User: How does this nanobody sit on its target, an ASCH domain-containing protein from Xanthomonadaceae?

Target: MLDPVLRTCGDETGRRRRDNEPPLSPEPTMDQSPAPLLTFVNPQFHAGRNLSVRRGSRWHGVAQARLQLPPGVPEITVPLTTQLRHFNTLTAADLADEHDPSCRTPEGLLAVLQQIYPGFQADETVTLVHFQMD

Starting nanobody: QVQLVESGGGVVQPGRSLRLSCAASGFTDDTIAIGWYRQAPGKQRELVASILLKIGLTNYADSVKGRFTISRDNSKNTMYLQMNSLKPEDTAVYYCATIELDEETDQFIFHWGQGTQVTVSS

The predicted pose of the binder on its target:
């Protein structure tokens, strides 16, 4: 069962007193941390190529992600291909694989991004996050 | 903190209508979307309908397009799901949800109601 990411209210600040101790691992290790979780307002995908457009560059260069699926569906990990673009360079052809049909035109995508990201401007950098679904 | 209470479920015959309500309280200005989801016995929870709050953009699952309508009463912090032409395959527990964005992590955070049962049987 996949739970939504719970909101944490400001508790990450001021925690350094408990985290002041040095790590107990004195030598470097190969860190096999789980792939980051990619979440969606509408976690519905079509077979084949999918695209999600994200504000900024946070996702750029991320090689794989765990896709948030509806509760009761096991997470799957998929490779990502990412591309940085200025939003105002995007065309409908660039957006054809957007998993959300309302985001498959630049006009529709702008409206959605402005709803999701406060203050989003058409001259901002976005990351095109591509993934494959069987 | 966010509390969602669904109501309006019940047992109806195929072809009839129901209207579900979801009363929301305790949410913040960070809420970007609301939606209805459903889960049938032995199946996965699936999106039924969602709405982006500021622009009013709606999305529907293909299985309900043309039959179901999501709406919101801004003055009452209540959302609705009008379900027309109900079919036995619409039988499920229906959950309302609110969705927030954590901009720092680019994570969407769901808050769920407890659900209301809809049963469509002949």
């Amino acid at each position: 069962m996949l739970d939504p990411v719970l909101r944490t209210c400001g508790d990450e600040t001021g925690r350094r007193r408990r985290d002041n101790e040095p790590p107990l691992s004195p030598e470097p290790t190969m860190d096999q941390s789980p792939a980051p979780l990619l979440t969606f307002v509408n976690p519905q995908f079509h077979a084949g190529r999918n695209l999600s457009v994200r504000r900024g560059s946070r996702w750029h260069g991320v090689a794989q992600a765990r896709l948030q699926l509806p509760p009761g569906v096991p997470e799957i990990t998929v490779p990502l291909t990412t591309q940085l673009r200025h939003f105002n360079t995007l065309t409908a052809a660039d957006l054809a694989d957007e998993h959300d049909p309302s985001c498959r035109t630049p006009e529709g995508l702008l409206a959605v991004l402005q709803q999701i990201y406060p203050g989003f401007q058409a001259d901002e950098t976005v990351t095109l996050v591509h993934f494959q679904m069987d | 903190q966010v509390q969602l209470v669904e109501s309006g479920g019940g047992v109806v015959q195929p072809g009839r209508s129901l209207r579900l309500s979801c009363a929301a309280s305790g949410f913040t200005d960070d809420t970007i979307a609301i939606g209805w989801y459903r889960q049938a016995p032995g199946k996965q929870r699936e999106l039924v309908a969602s709405i982006l709050l500021k622009i009013g953009l709606t999305n529907y699952a293909d299985s309900v397009k043309g039959r179901f309508t999501i709406s919101r009463d801004n003055s009452k912090n209540t959302m609705y799901l009008q379900m027309n032409s109900l079919k036995p395959e619409d039988t499920a527990v229906y959950y309302c949800a609110t969705i927030e964005l954590d901009e720092e992590t680019d994570q969407f955070i769901f808050h769920w109601g407890q659900g209301t049962q809809v049963t469509v049987s002949s």

Advisor: The complexes are computer models, and every binding outcome is predicted from them rather than measured. Numbering runs sequentially along each chain, without an antibody scheme.

The binder's CDR3 lies along target residues 37 to 41, with its Phe108 against the target's Thr39, Phe40, Val41 and Ile116. CDR1 and CDR2 meet the target helix carrying Gln115, while the framework rests against the target loop around Pro71.

User: Binder Ile99, in CDR3, leans on target Val41. Does I99V tend to improve or spoil binding?

Advisor: It is predicted to do neither, so the starting design stays. The shorter valine only grazes Val41, and binder Gln107 gains a hydrogen bond to target Thr39. Isoleucine's extra carbon seems dispensable.

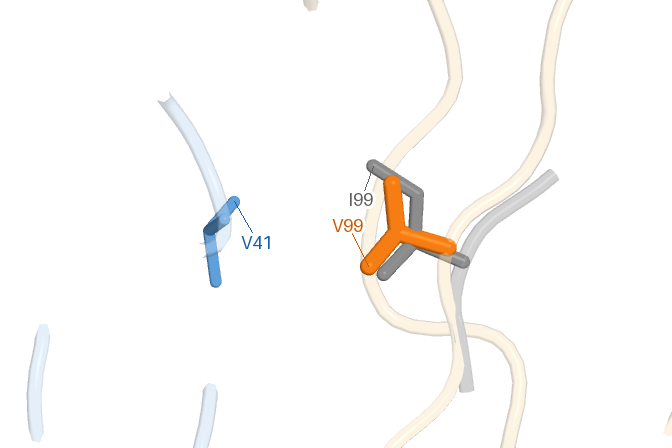
I99V beside target Val41, with the old side chain gray, the new one orange and the target blue. The close-ups each come from a single predicted structure, whose polar contacts are dashed; some don't hold up in repeat predictions, and the text doesn't count them.

User: Binder Asp30, in CDR1, has no lasting target contact. Tell me if D30S compromises binding.

Advisor: No, predicted binding is intact but no better, so Asp30 stays. Serine finds no steady partner either, and binder Leu57 loses contact with target Ser102 at no evident cost.

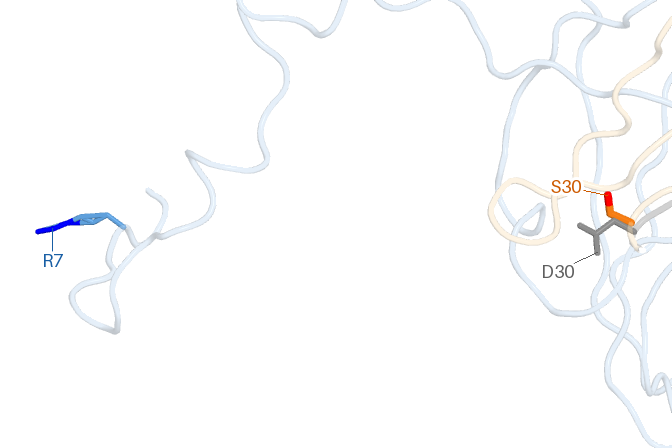
D30S with target Arg7.

User: Would D30T, at that same unengaged position, hurt the binder's grip?

Advisor: No, binding is expected to hold steady, and the starting design stays. Threonine also makes no lasting contact, suggesting this position contributes little. The hydrogen bond from binder Ser50 to target Asn42 drops out.

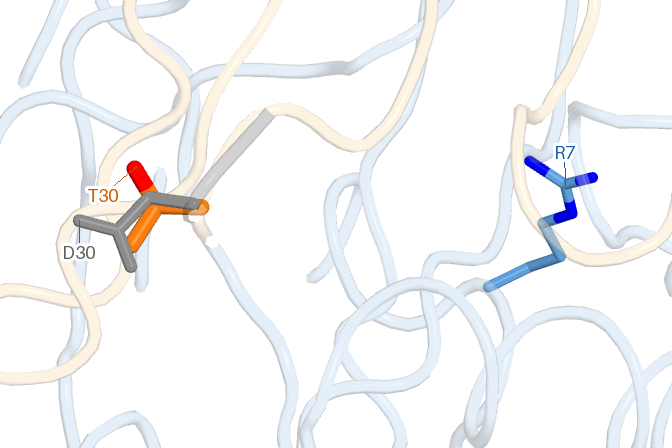
D30T with target Arg7.

User: The next variant pairs I99V with F110H in CDR3. Binder Ile99 rests on target Val41, while binder Phe110 brushes target Phe40 and Val41. Describe how it binds compared with the best design so far.

Advisor: It is predicted to bind more tightly, and both replacements carry forward. Val99 rests on Val41, His110 hydrogen-bonds to that residue's backbone, and binder Gln107 bonds to target Thr39. Since I99V alone is neutral, histidine probably makes the difference, perhaps because a compact polar ring suits this stretch of backbone.

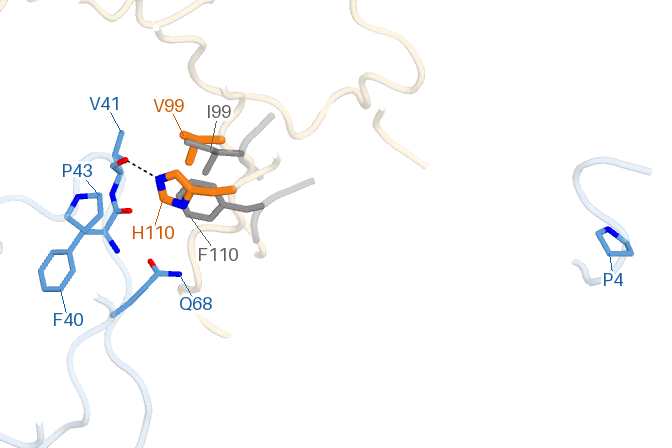
I99V and F110H with target Phe40, Val41, Pro43 and Gln68.

User: In CDR3, Glu103 touches target Pro118, and Phe108 sits against target Thr39, Phe40, Val41 and Ile116. Do E103W and F108V together improve or spoil binding?

Advisor: They spoil predicted binding badly and are dropped. Trp103 still touches Pro118, but Val108 no longer reaches Ile116, and binder Gln107 loses its bond to Thr39. This variant alone cannot tell us which replacement is responsible.

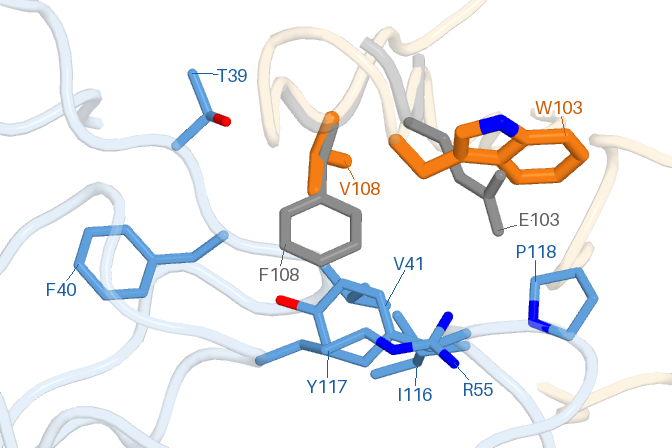
E103W and F108V with target Thr39, Phe40, Val41, Ile116 and Pro118.

User: Tell me if F108V alone, removing that same ring, compromises binding.

Advisor: Yes, modelled binding is severely compromised even without E103W, so Phe108 stays. Valine keeps the backbone hydrogen bond to target Thr39, but the same two contacts vanish. Phenylalanine probably fits closely between the target's loop and its helix at Ile116, a gap valine cannot span.

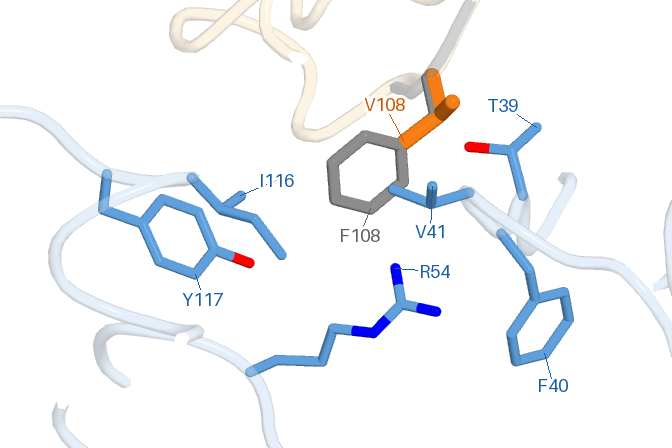
F108V with target Thr39, Phe40, Val41 and Ile116.

User: Binder Asn59, in CDR2, just skims target Asp100. Would N59W hurt the grip?

Advisor: No, it is predicted to improve it, and N59W carries forward. The tryptophan makes only glancing contact with target Gln44, while binder Arg45 gains contact with target Pro70. These small changes don't clearly explain the gain.

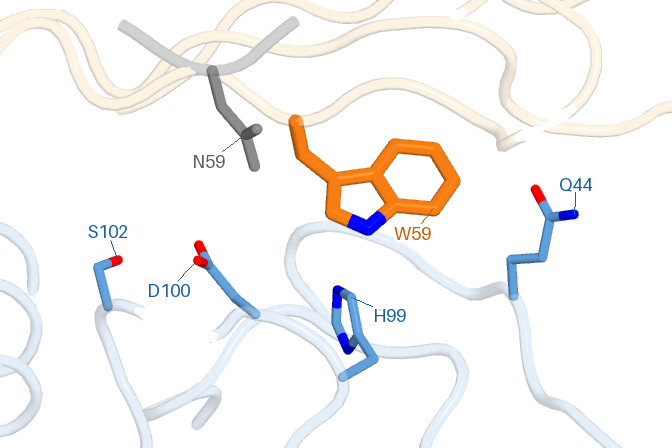
N59W with target Gln44, His99, Asp100 and Ser102.

User: In this design's model, binder Gln107 lightly touches target Leu37 and Thr39, and binder Phe108 meets target Asp11 besides its usual partners. How does a variant with Q107L and F108Y compare?

Advisor: It is computed to bind more weakly than the best design so far, so neither is kept. Leu107 settles against Leu37 and Thr39, and Tyr108 retains the ring's contacts except Asp11. Losing glutamine's polar amide or accommodating tyrosine's hydroxyl could be costly, but the two effects cannot be separated.

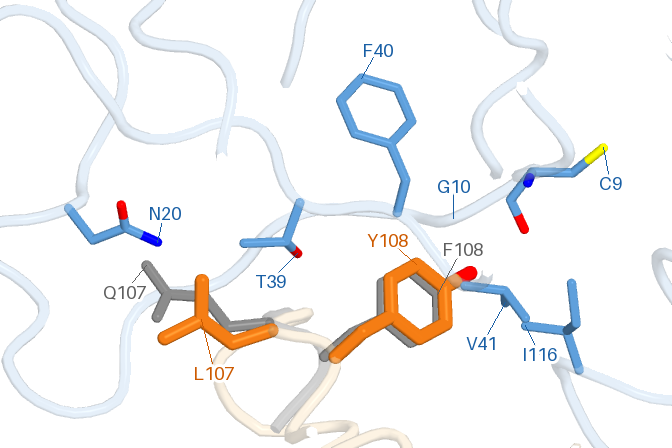
Q107L and F108Y with target Thr39, Phe40, Val41 and Ile116.

User: Binder Leu52, in CDR2, lies against Val112 and Gln115 of the target helix. Does L52Y tend to improve or spoil binding?

Advisor: It improves predicted binding and joins the best design so far. Tyr52 keeps both helix contacts, reaches target Val41 and hydrogen-bonds to target Asp100. Binder Ile32 also gains packing against target Val41 and Gln115, and binder Trp59 against target Pro101. The ring likely fills more of a hydrophobic patch while offering its hydroxyl to a polar neighbour.

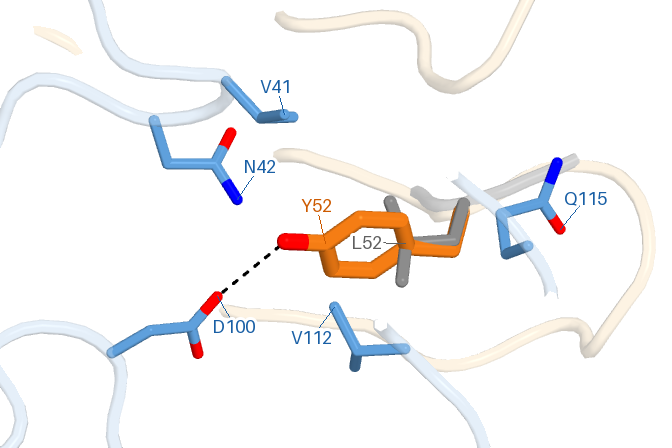
L52Y with target Val41, Asp100, Val112 and Gln115.

User: Binder Ile32, in CDR1, touches target Val41, Gln115 and Ile116, and Tyr52 has the contacts you just described. Tell me if I32E with Y52P compromises binding.

Advisor: Yes, predicted binding falls sharply, and both are discarded. The binder cannot be placed reliably, so its new contacts are unknown. Glutamate may bring charge into a greasy patch, and proline may distort CDR2 as well as removing the aromatic ring. Either or both could be responsible.

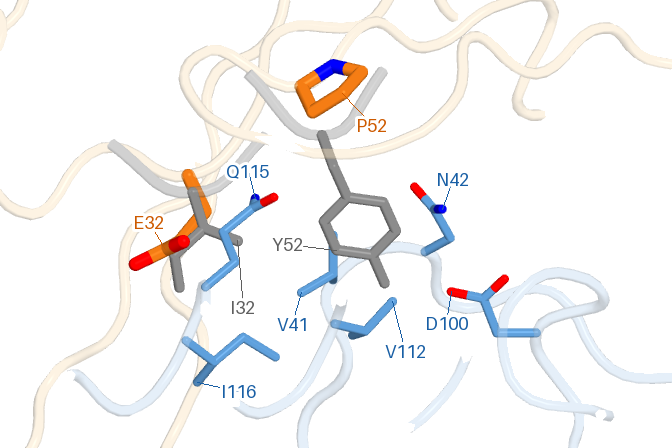
I32E and Y52P with target Val41, Asp100, Val112, Gln115 and Ile116.

User: Binder Lys54, in CDR2, meets target Gln115 through packing and a backbone hydrogen bond, while binder Phe108 bridges the target's loop and helix. Would K54L with F108S hurt the grip?

Advisor: Yes, it is expected to weaken it greatly, so neither is kept. Leu54 still touches Gln115 but lacks the hydrogen bond, and Ser108 has no stable contact. Binder Asp106 also loses its packing against target Arg58, and binder Gln107 its bond to target Thr39. Given F108V, the missing ring is the likelier cause, though K54L may contribute.

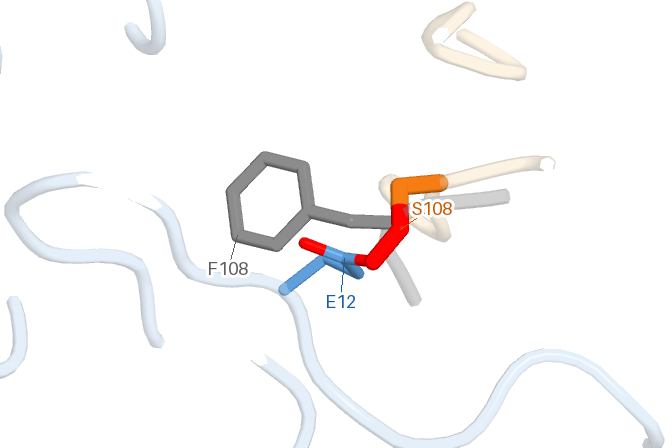
F108S with target Glu12, the earlier binder overlaid on the variant's pose.

User: How does F108W, enlarging the ring between target Val41 and Ile116, compare with the best design so far?

Advisor: It is predicted to bind far more weakly, so Phe108 stays. No trustworthy arrangement emerges from which to read contacts. With valine also faring badly, the site seems to need phenylalanine's particular size and shape.

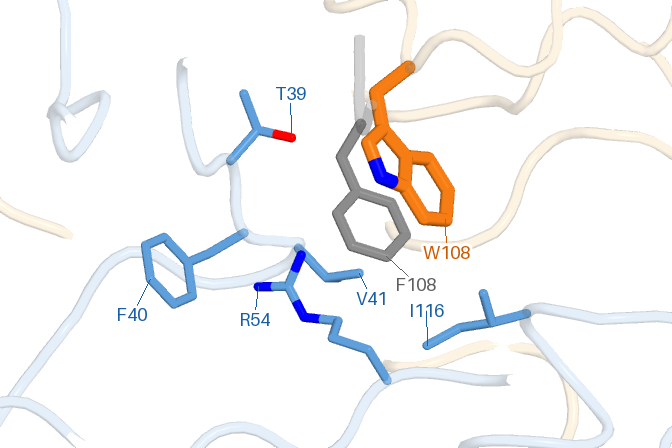
F108W overlaid on the earlier design's pose, with target Thr39, Phe40, Val41 and Ile116.

User: Binder Leu101, in CDR3, rests on target Tyr117. Does L101W improve or spoil binding?

Advisor: It spoils computed binding by a wide margin and is dropped. The binder docks differently, with Trp101 against target Asn42 and Gln44. The bulky ring may not fit where leucine sits.

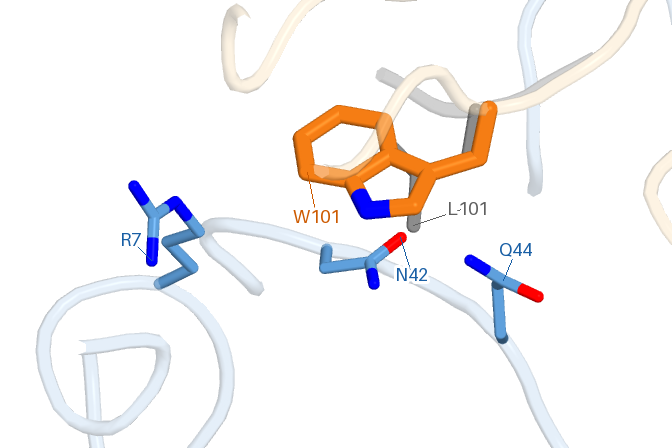
L101W with target Arg7, Asn42 and Gln44, the earlier binder overlaid on the variant's pose.

User: Binder His110 now hydrogen-bonds to the backbone of target Phe40 and Val41. Tell me if H110Y compromises binding.

Advisor: Yes, predicted binding is heavily compromised, so His110 stays. Tyrosine bonds to the same two residues, so the contacts don't explain the loss. Size may matter, since both phenylalanine and tyrosine are larger than histidine.

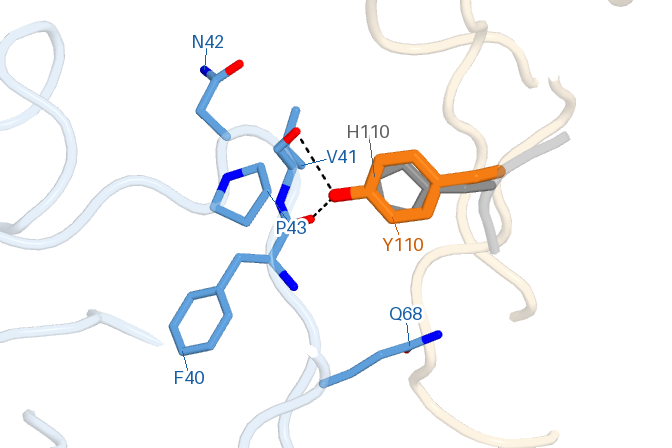
H110Y with target Phe40, Val41, Pro43 and Gln68.

User: Binder Ser50, in CDR2, hydrogen-bonds to target Asn42. Would S50M hurt the grip?

Advisor: No, modelled binding holds steady, and without a gain Ser50 stays. The binder shifts, and methionine trades that bond for contact with target Val41. Binder Ile32 loses its hold on target Val41 and Gln115, but new contacts may compensate, including a hydrogen bond from binder Tyr37 to the Val41 backbone.

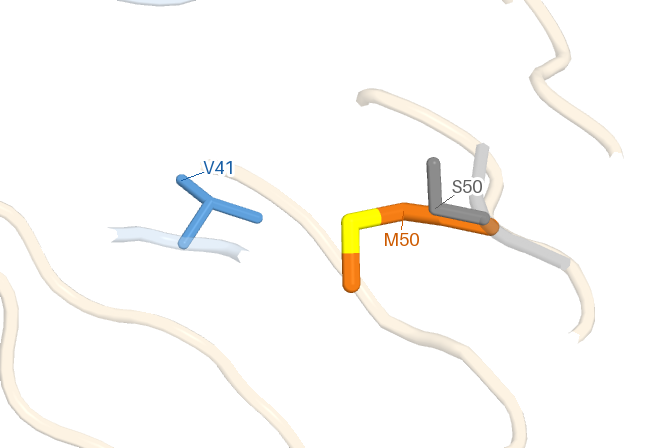
S50M with target Val41, the earlier binder overlaid on the variant's pose.

User: Which design comes out best overall?

Advisor: The one carrying L52Y, N59W, I99V and F110H. It is predicted to bind far better than the start, with a confidently modelled interface.

Its sequence: QVQLVESGGGVVQPGRSLRLSCAASGFTDDTIAIGWYRQAPGKQRELVASIYLKIGLTWYADSVKGRFTISRDNSKNTMYLQMNSLKPEDTAVYYCATVELDEETDQFIHHWGQGTQVTVSS

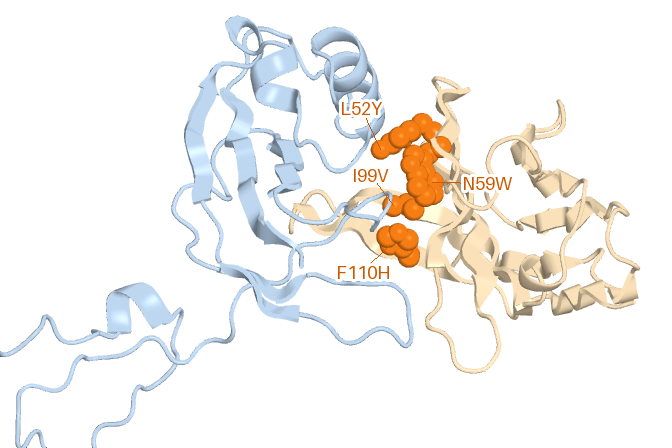
The whole final complex, with the target pale blue, the binder pale orange and the changed side chains as orange spheres.

User: What does this target want from a binder?

Advisor: The predictions favor closely fitted side chains that bridge the target's Val41 loop and Gln115 helix. On the binder, that means phenylalanine at 108 and tyrosine at 52, which also bonds to target Asp100, with hydrophobic Ile32 alongside. They also favor a compact, polar histidine at 110 against the target backbone, leucine over tryptophan at 101 and, for less clear reasons, tryptophan at 59.

The replacements tried at binder positions 30, 50 and 99 make little predicted difference. The models argue against shrinking or enlarging Phe108, adding bulk at 101 or 110, and the pairs I32E with Y52P and Q107L with F108Y.